Substitutions in a minibinder against a GIY-YIG nuclease family protein

The starting design was a 70-residue, three-helix minibinder, modelled against a GIY-YIG nuclease family protein from Bacteroidota. All structures and effects reported here came from computational prediction, not measurement.

Target: MLTKNIKWYEPTELYVLTVNEYIKFGISSNWLRRQREYEIELEGEPFTKVHSINYSYRWQAELIEQILKWRLRKWAVSGRHEWIKHLQVQNVLDCLNQIREVIEEEFDRHYHIHNYGDDRYDWYKQIANGYFYDGE

Starting design: YDLSISEETLFKMFKETAKTPEIQAYQSGERDLTEDELKKFNEYMERPIRILALKVLKRLDEKDKKKKNQ

This is the structural model for those sequences.
Amino acid sequence: MLTKNIKWYEPTELYVLTVNEYIKFGISSNWLRRQREYEIELEGEPFTKVHSINYSYRWQAELIEQILKWRLRKWAVSGRHEWIKHLQVQNVLDCLNQIREVIEEEFDRHYHIHNYGDDRYDWYKQIANGYFYDGE
Amino acid sequence: YDLSISEETLFKMFKETAKTPEIQAYQSGERDLTEDELKKFNEYMERPIRILALKVLKRLDEKDKKKKNQ
């Protein structure tokens, strides 16, 4: 996809879908529009959003998606790297949780090295847990 | 990618970018970003995001090795 028009600082959702035996993860700044695209692309095949994390900024969602894609690459459909086969939903969610835990653990380690009130601490927490906004 | 760039440098870049008037105006709903602003942020953001992802992946791999050895 072209990166020229990426709005890195727009609110963005990371989602996990089930589609038959497949698991599909992705990010979107407009779930209703993306949902309609799936309805067309899948030609009426049922799909269910089983997990969602809302991020304040697209770059945060991109970060997590890139890591998740790499960690699950062994089970990725050839040429469709966000489509996962031969795993259960919980396996994908466990992987996602591991990524979030590492980000939070890394921040706690830096916090003990740096002064209290470092803006980095709040920033890591936002990445790990999504935004603390009413959309959680 | 140059993994020698410190996390402190990366976070400073993200923090300073988020504090710019154009990003704050966008986040508050005051206005959209201009095409030039989007281009600038794409050029600044793509590489640091990938470097940070690689650092997190390295940490995940290290954690996996510790669990396997326990």
């Amino acid at each position: 996809m072209l990166t020229k028009n990426i709005k890195w600082y727009e609110p963005t959702e990371l989602y996990v879908l089930t589609v038959n035996e497949y698991i599909k993860f992705g990010i979107s700044s407009n779930w209703l529009r993306r949902q309609r695209e799936y309805e067309i692309e899948l030609e009426g095949e049922p799909f269910t959003k089983v997990h969602s994390i809302n991020y304040s900024y697209r770059w945060q969602a991109e970060l997590i998606e890139q890591i998740l894609k790499w960690r699950l690459r062994k089970w990725a459909v050839s040429g469709r790297h966000e489509w996962i086969k031969h795993l259960q939903v919980q396996n994908v969610l466990d992987c996602l949780n591991q990524i979030r835990e590492v980000i939070e653990e890394e921040f706690d380690r830096h916090y003990h090295i740096h002064n209290y009130g470092d803006d980095r601490y709040d920033w890591y927490k936002q990445i790990a847990n999504g935004y603390f906004y009413d959309g959680e | 990618y140059d993994l020698s760039i410190s996390e402190e440098t990366l976070f400073k870049m993200f923090k300073e970018t988020a504090k710019t008037p154009e990003i704050q105006a966008y986040q508050s709903g005051e206005r959209d970003l201009t095409e030039d602003e989007l281009k600038k942020f794409n050029e600044y953001m793509e590489r640091p995001i990938r470097i940070l992802a690689l650092k997190v992946l390295k940490r995940l791999d290290e954690k996996d090795k510790k669990k396997k050895n326990q």

The binder's third helix ran from target W8 and W59 across L63, I67 and V102, ending in salt bridges to R71, E105 and E106. Its first helix lay against target W123, and its first two helices both met target Y9. Each mutant was made from, and compared with, the best design so far, called the incumbent.

L38A shortened a third-helix leucine that rested on target K7. The mutant was predicted to bind better and became the incumbent. The alanine only grazed target T3, K4 and N5, while binder F41 gained contact with target W8 and Y9. Removing bulk may have let this helix settle closer.

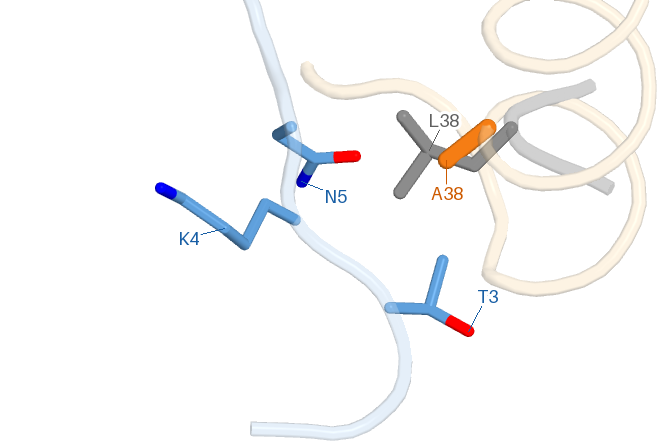
L38A beside target T3, K4 and N5, with the old side chain gray, the new one orange and target residues blue. These views use one predicted model apiece and draw its polar contacts as dashes; the description keeps to bonds found in a majority of the models.

F11D/Y26F/V56I altered one residue per helix. F11 had touched target W123, Y124 and I127, Y26 had hydrogen-bonded to the backbone of target N5 and I6, and V56 had met target I67, V102 and I103. The computed outcome was a decline. The binder shifted, with I56 keeping the valine's partners, D11 moving to target F132 and Y133, and F26 unable to make the hydrogen bonds. Either lost anchor could have been responsible.

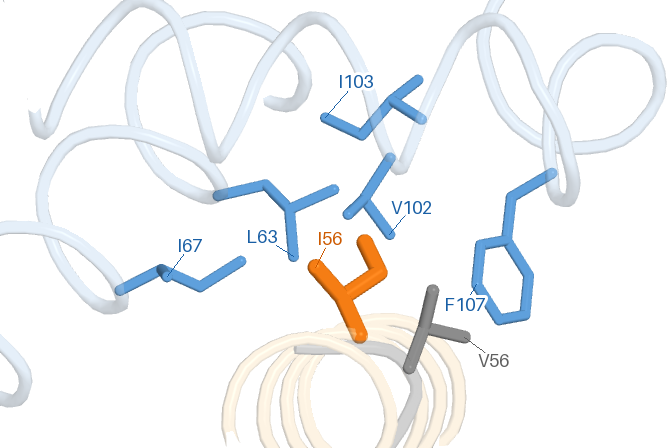
V56I among target L63, I67, V102, I103 and F107, with the old binder laid onto the new pose.

A18G removed a first-helix methyl group that lay against target Y9. Predicted affinity fell. Glycine scarcely reached the ring, and the backbone hydrogen bond from binder F14 to that tyrosine disappeared. Alanine probably supplied both packing and helix stability.

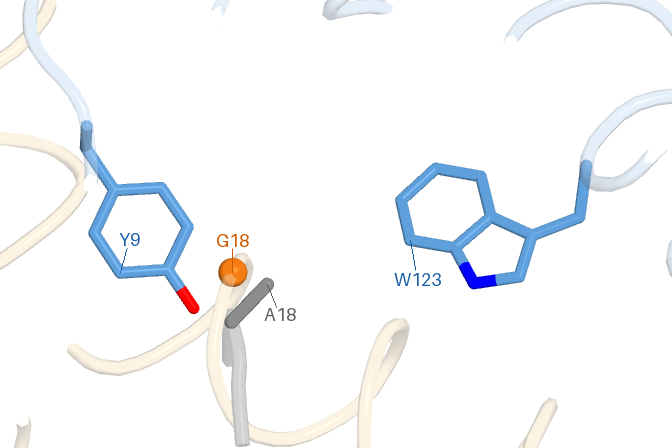
A18G near target Y9 and W123.

M45Q replaced a third-helix methionine nestled among target W8, Y9 and W59. It was expected to weaken the complex. Glutamine retained only the tyrosine, suggesting that a polar amide suited this aromatic cluster less well than a flexible, nonpolar thioether.

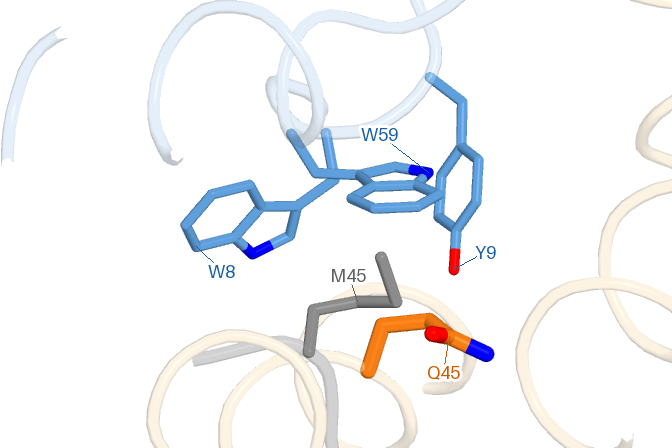
M45Q with target W8, Y9 and W59.

T17I/N42H/V56F changed first-helix T17, which brushed target Y9, third-helix N42, which hydrogen-bonded to target K4 and W8, and V56 again. The mutant was predicted to bind far better and was carried forward. In a shifted pose, I17 packed on target Y9 and Y124, H42 met target I6 and kept the bond to W8, and F56 covered the valine's patch. Larger side chains plausibly filled these surfaces better, though their contributions could not be separated.

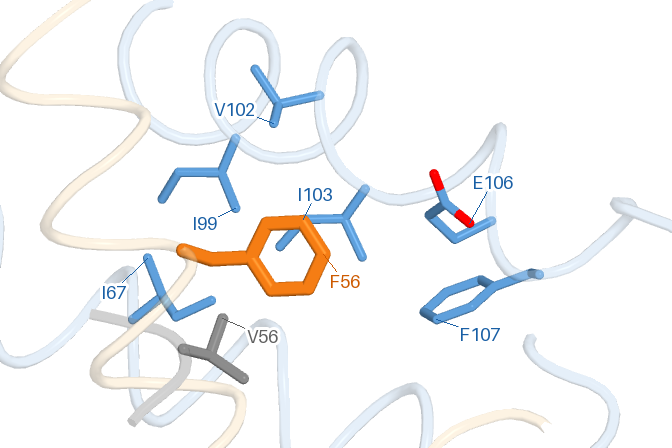
V56F among target I67, I99, V102, I103, E106 and F107.

E8A/F14I/F41Y changed first-helix E8 and F14, which rested on target Y111 and W59 respectively, and F41, now barely reaching target W8 and Y121. Modelled binding declined. The binder moved, and A8 had no lasting partner, although I14 and Y41 both packed on target Y9. Contacts lost along the first helix may have outweighed these gains.

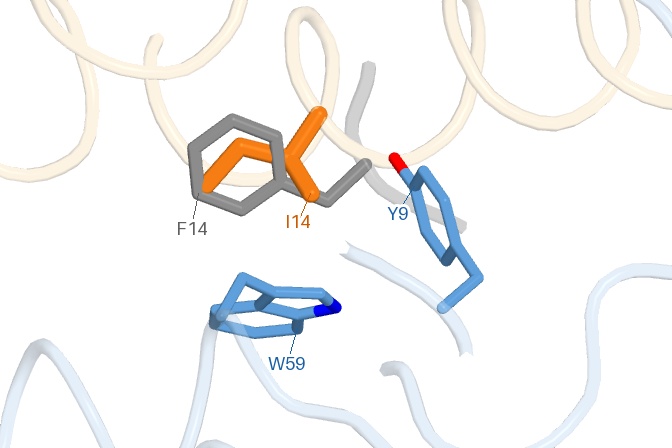
F14I beside target Y9 and W59.

P21A/F41L/R50K altered three lightly engaged residues: second-helix P21 near target Y121, F41 again, and third-helix R50 near target Q66. Predicted affinity dropped sharply. L41 reached target Y9, but the pose changed and binder E8 and F11 left target Y111. The modest local changes did not explain so large a loss.

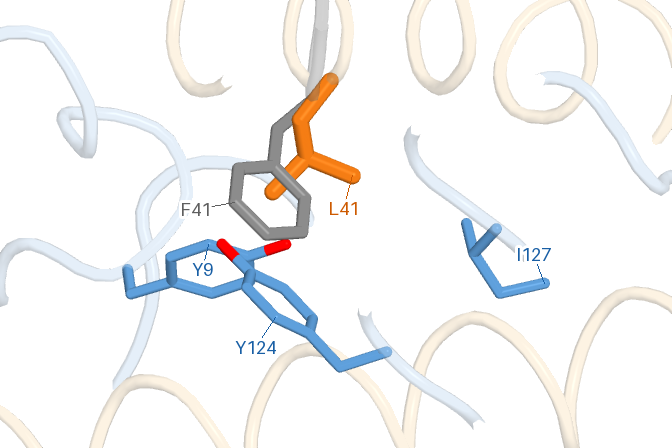
F41L with target Y9, Y124 and I127, with the old binder laid onto the new pose.

F14I/T20I/Y44D combined the earlier F14 substitution with changes to loop residue T20 and third-helix Y44, both of which lay on target Y121 and Y124. It was expected to strengthen the complex and became the incumbent. I20 and D44 made little contact, while I14 added target Y9 and binder A18 gained a backbone hydrogen bond to it. Releasing the old contacts may have allowed a better seating. F14I had now appeared in both a loss and a gain, leaving its own effect uncertain.

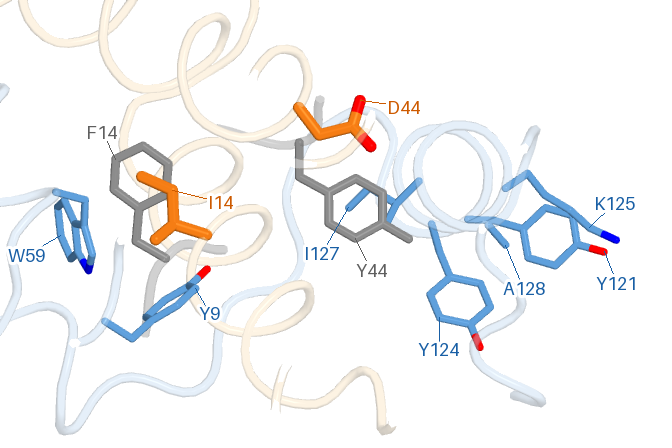
Y44D and F14I with target Y9, W59, Y121, Y124, K125, I127 and A128.

D36E/M45I/F56P fell entirely in the third helix. D36 had no steady partner, M45 occupied the aromatic cluster, and F56 covered target L63, I67, I103 and E106. The mutant was predicted to bind far worse, and no reliable pose emerged. A helix-breaking proline was a likely cause, though the branched isoleucine may also have fitted badly.

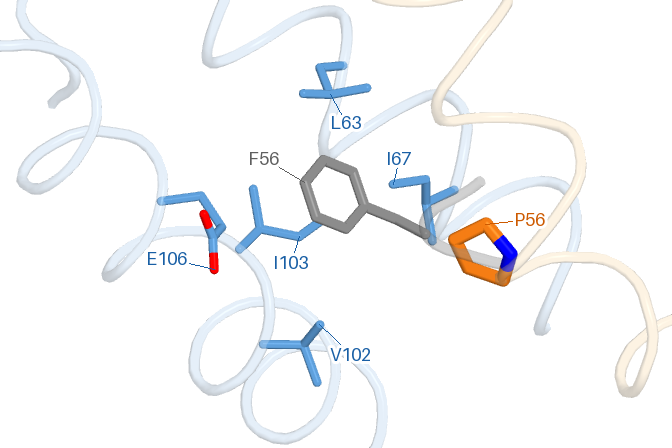
F56P laid onto the earlier pose, near target L63, I67, V102, I103 and E106.

G29N/E37L/D44E changed loop residue G29, which skimmed target K7, and third-helix E37 and D44, which met target F132 and, faintly, I127. Computed binding was essentially unchanged, so the incumbent stayed. N29 hydrogen-bonded to target K7, L37 added target Y131, and E44 was free. Such peripheral contacts apparently mattered little.

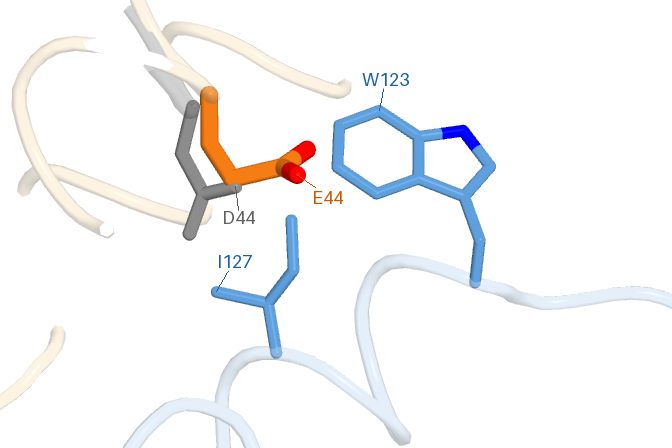
D44E near target W123 and I127.

E8M/F11Y/I20Q changed E8, now against target H110, F11, now among target W59, E106, F107 and H110, and the unengaged I20. Predicted affinity fell steeply. M8 gained partners and Y11 kept the phenylalanine's, but the binder shifted and its M13 and I17 lost contacts. Accommodating the added hydroxyl may have displaced the first helix.

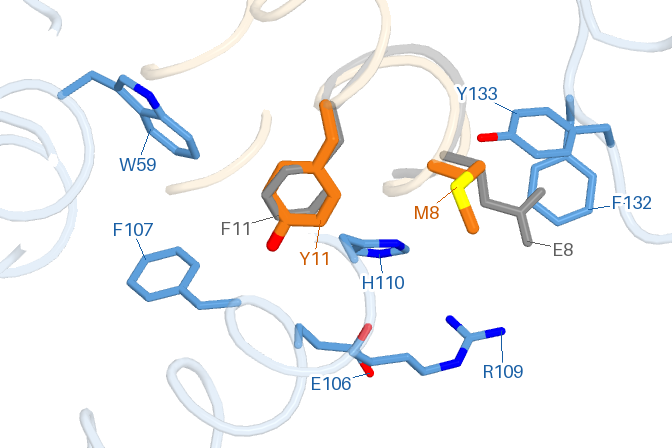
F11Y and E8M with target W59, E106, F107, H110 and F132, with the old binder laid onto the new pose.

T9H replaced a first-helix threonine touching target W123. It was expected to leave the complex about as stable and was not retained. Histidine found no steady partner, so the threonine's contact was probably dispensable.

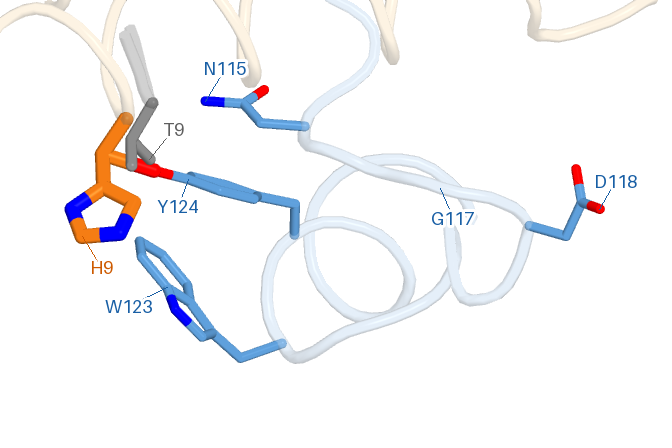
T9H near target N115, W123 and Y124.

K12V/F56M/L60Q altered first-helix K12, beside target N115, along with F56 and third-helix L60, which lay on target I99 and V102. The prediction was for a far poorer binder, which could not be placed with confidence. Losing a ring and introducing an amide probably undermined the packing on this hydrophobic patch.

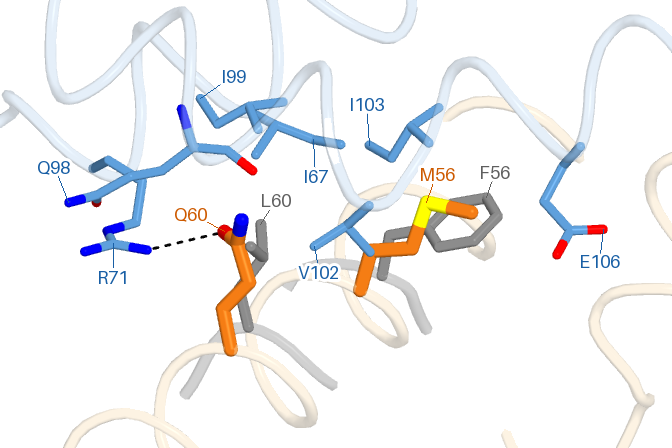
F56M and L60Q with target I67, I99, V102 and I103.

E7D/K15R/D36N changed first-helix E7, near the like-charged target E106, K15, which grazed target H110, Y111 and I113, and the free D36. Modelled binding held level, and the incumbent stood. R15 hydrogen-bonded to the backbone of target H110, but D7 preserved the like-charge pairing and a few contacts elsewhere lapsed, perhaps offsetting the new bond.

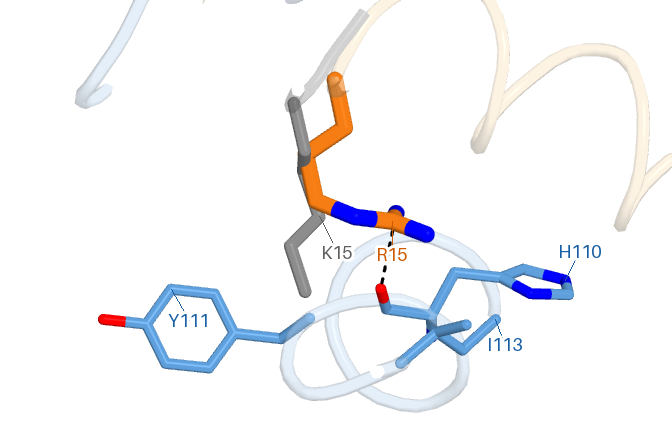
K15R beside target H110, Y111 and I113.

E7R/L52Q/R59E reversed the charges of E7 and of third-helix R59, which formed a salt bridge with target E106, and replaced third-helix L52, which rested on target L63. Predicted affinity plunged, leaving no dependable pose. Any benefit from R7 was presumably overwhelmed by turning the salt bridge into a repulsion, making the leucine polar, or both.

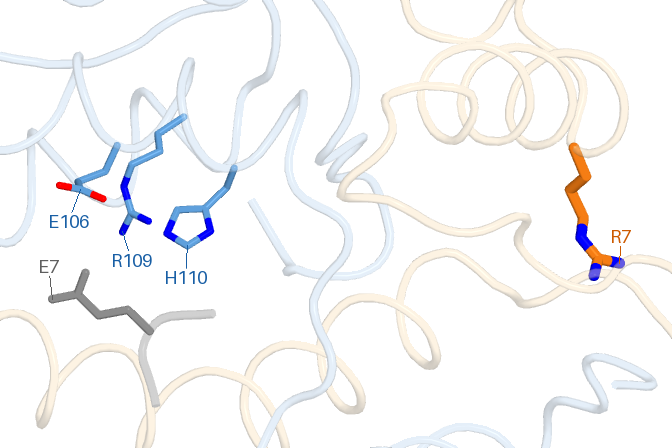
E7R laid onto the earlier pose, near target E106, R109 and H110.

E8D/Q27R/D36S changed E8 at target H110, the free D36, and second-helix Q27, which touched target K7 and Y9 and hydrogen-bonded to the W8 backbone. It was expected to weaken the complex. D8 gained a hydrogen bond to target H110, but in the shifted pose R27 retained only target Y9, which binder I17 and I23 had left. Arginine may have sat poorly beside the target's lysine.

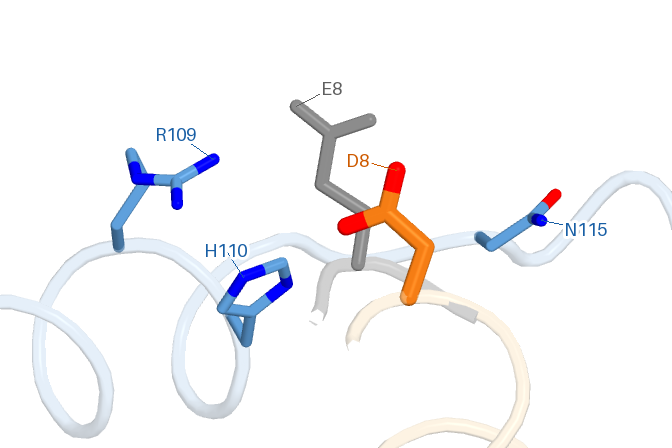
E8D near target R109, H110 and N115.

D36A/R50N/L52Y changed the free D36, R50 at the fringe of target Q66, and L52 on target L63. The mutant was predicted to bind far worse, and its placement was uncertain. Tyrosine may have crowded the leucine's site, although R50 had also been replaced in an earlier large loss.

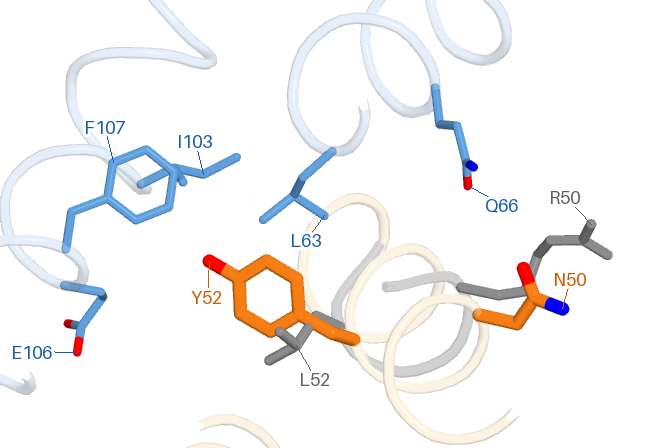
L52Y and R50N laid onto the earlier pose, near target L63, Q66, I103, E106 and F107.

Q27N/L33H/L60Y changed Q27 at target K7, W8 and Y9, loop residue L33 on target F132, and L60 on target I99 and V102. Computed binding declined severely, with no trustworthy arrangement of the chains. Asparagine may have been too short for the backbone hydrogen bond, and the two more polar rings may have been poor replacements for leucine.

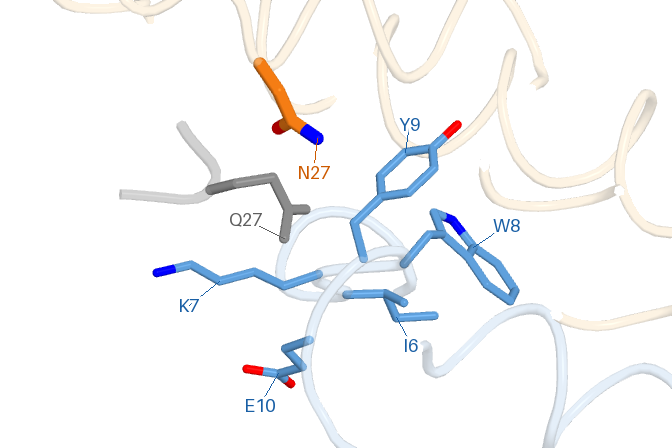
Q27N laid onto the earlier pose, near target I6, K7, W8, Y9 and E10.

I23E replaced a second-helix isoleucine packed against target Y9 and F132. Predicted affinity fell sharply, and the model found no convincing pose. Placing a carboxylate against two aromatic rings probably sacrificed packing and imposed a desolvation cost.

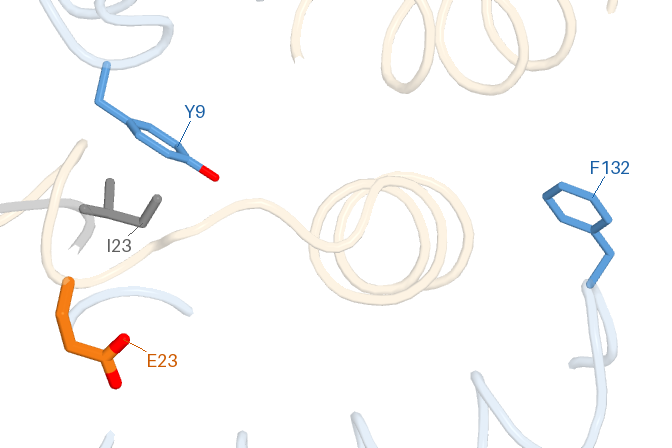
I23E with target Y9 and F132.

The best design overall carried F14I/T17I/T20I/L38A/N42H/Y44D/V56F. It was predicted to bind far better than the start, with a confidently modelled interface.

Final design: YDLSISEETLFKMIKEIAKIPEIQAYQSGERDLTEDEAKKFHEDMERPIRILALKFLKRLDEKDKKKKNQ

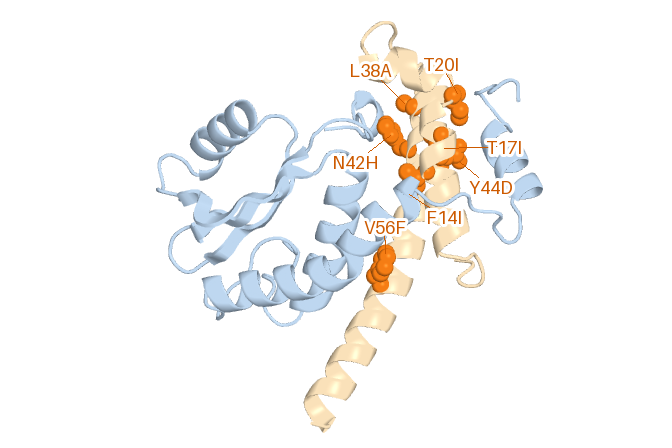
The final complex, with the target pale blue, the binder pale orange and side chains that differ from the start as orange spheres.

The predictions favored nonpolar packing around target W8, Y9, W59 and F132. Single substitutions supported methionine at binder position 45, isoleucine at 23, alanine over glycine at 18, and alanine over leucine at 38. Evidence from combined substitutions was less specific, but pointed to phenylalanine at 11, isoleucine at 17 and a backbone-bonding glutamine at 27.

Along target L63, I67, I99, V102 and I103, the favored binder presented L52, F56 and L60 on an unbroken helix, flanked by R59 pairing with target E106 and by D61 and D64 pairing with target R71. The predictions argued against polar or charged side chains in either hydrophobic patch, proline in the third helix, and extra bulk at binder positions 52 and 60, while added hydrogen bonds at the rim brought no evident gain.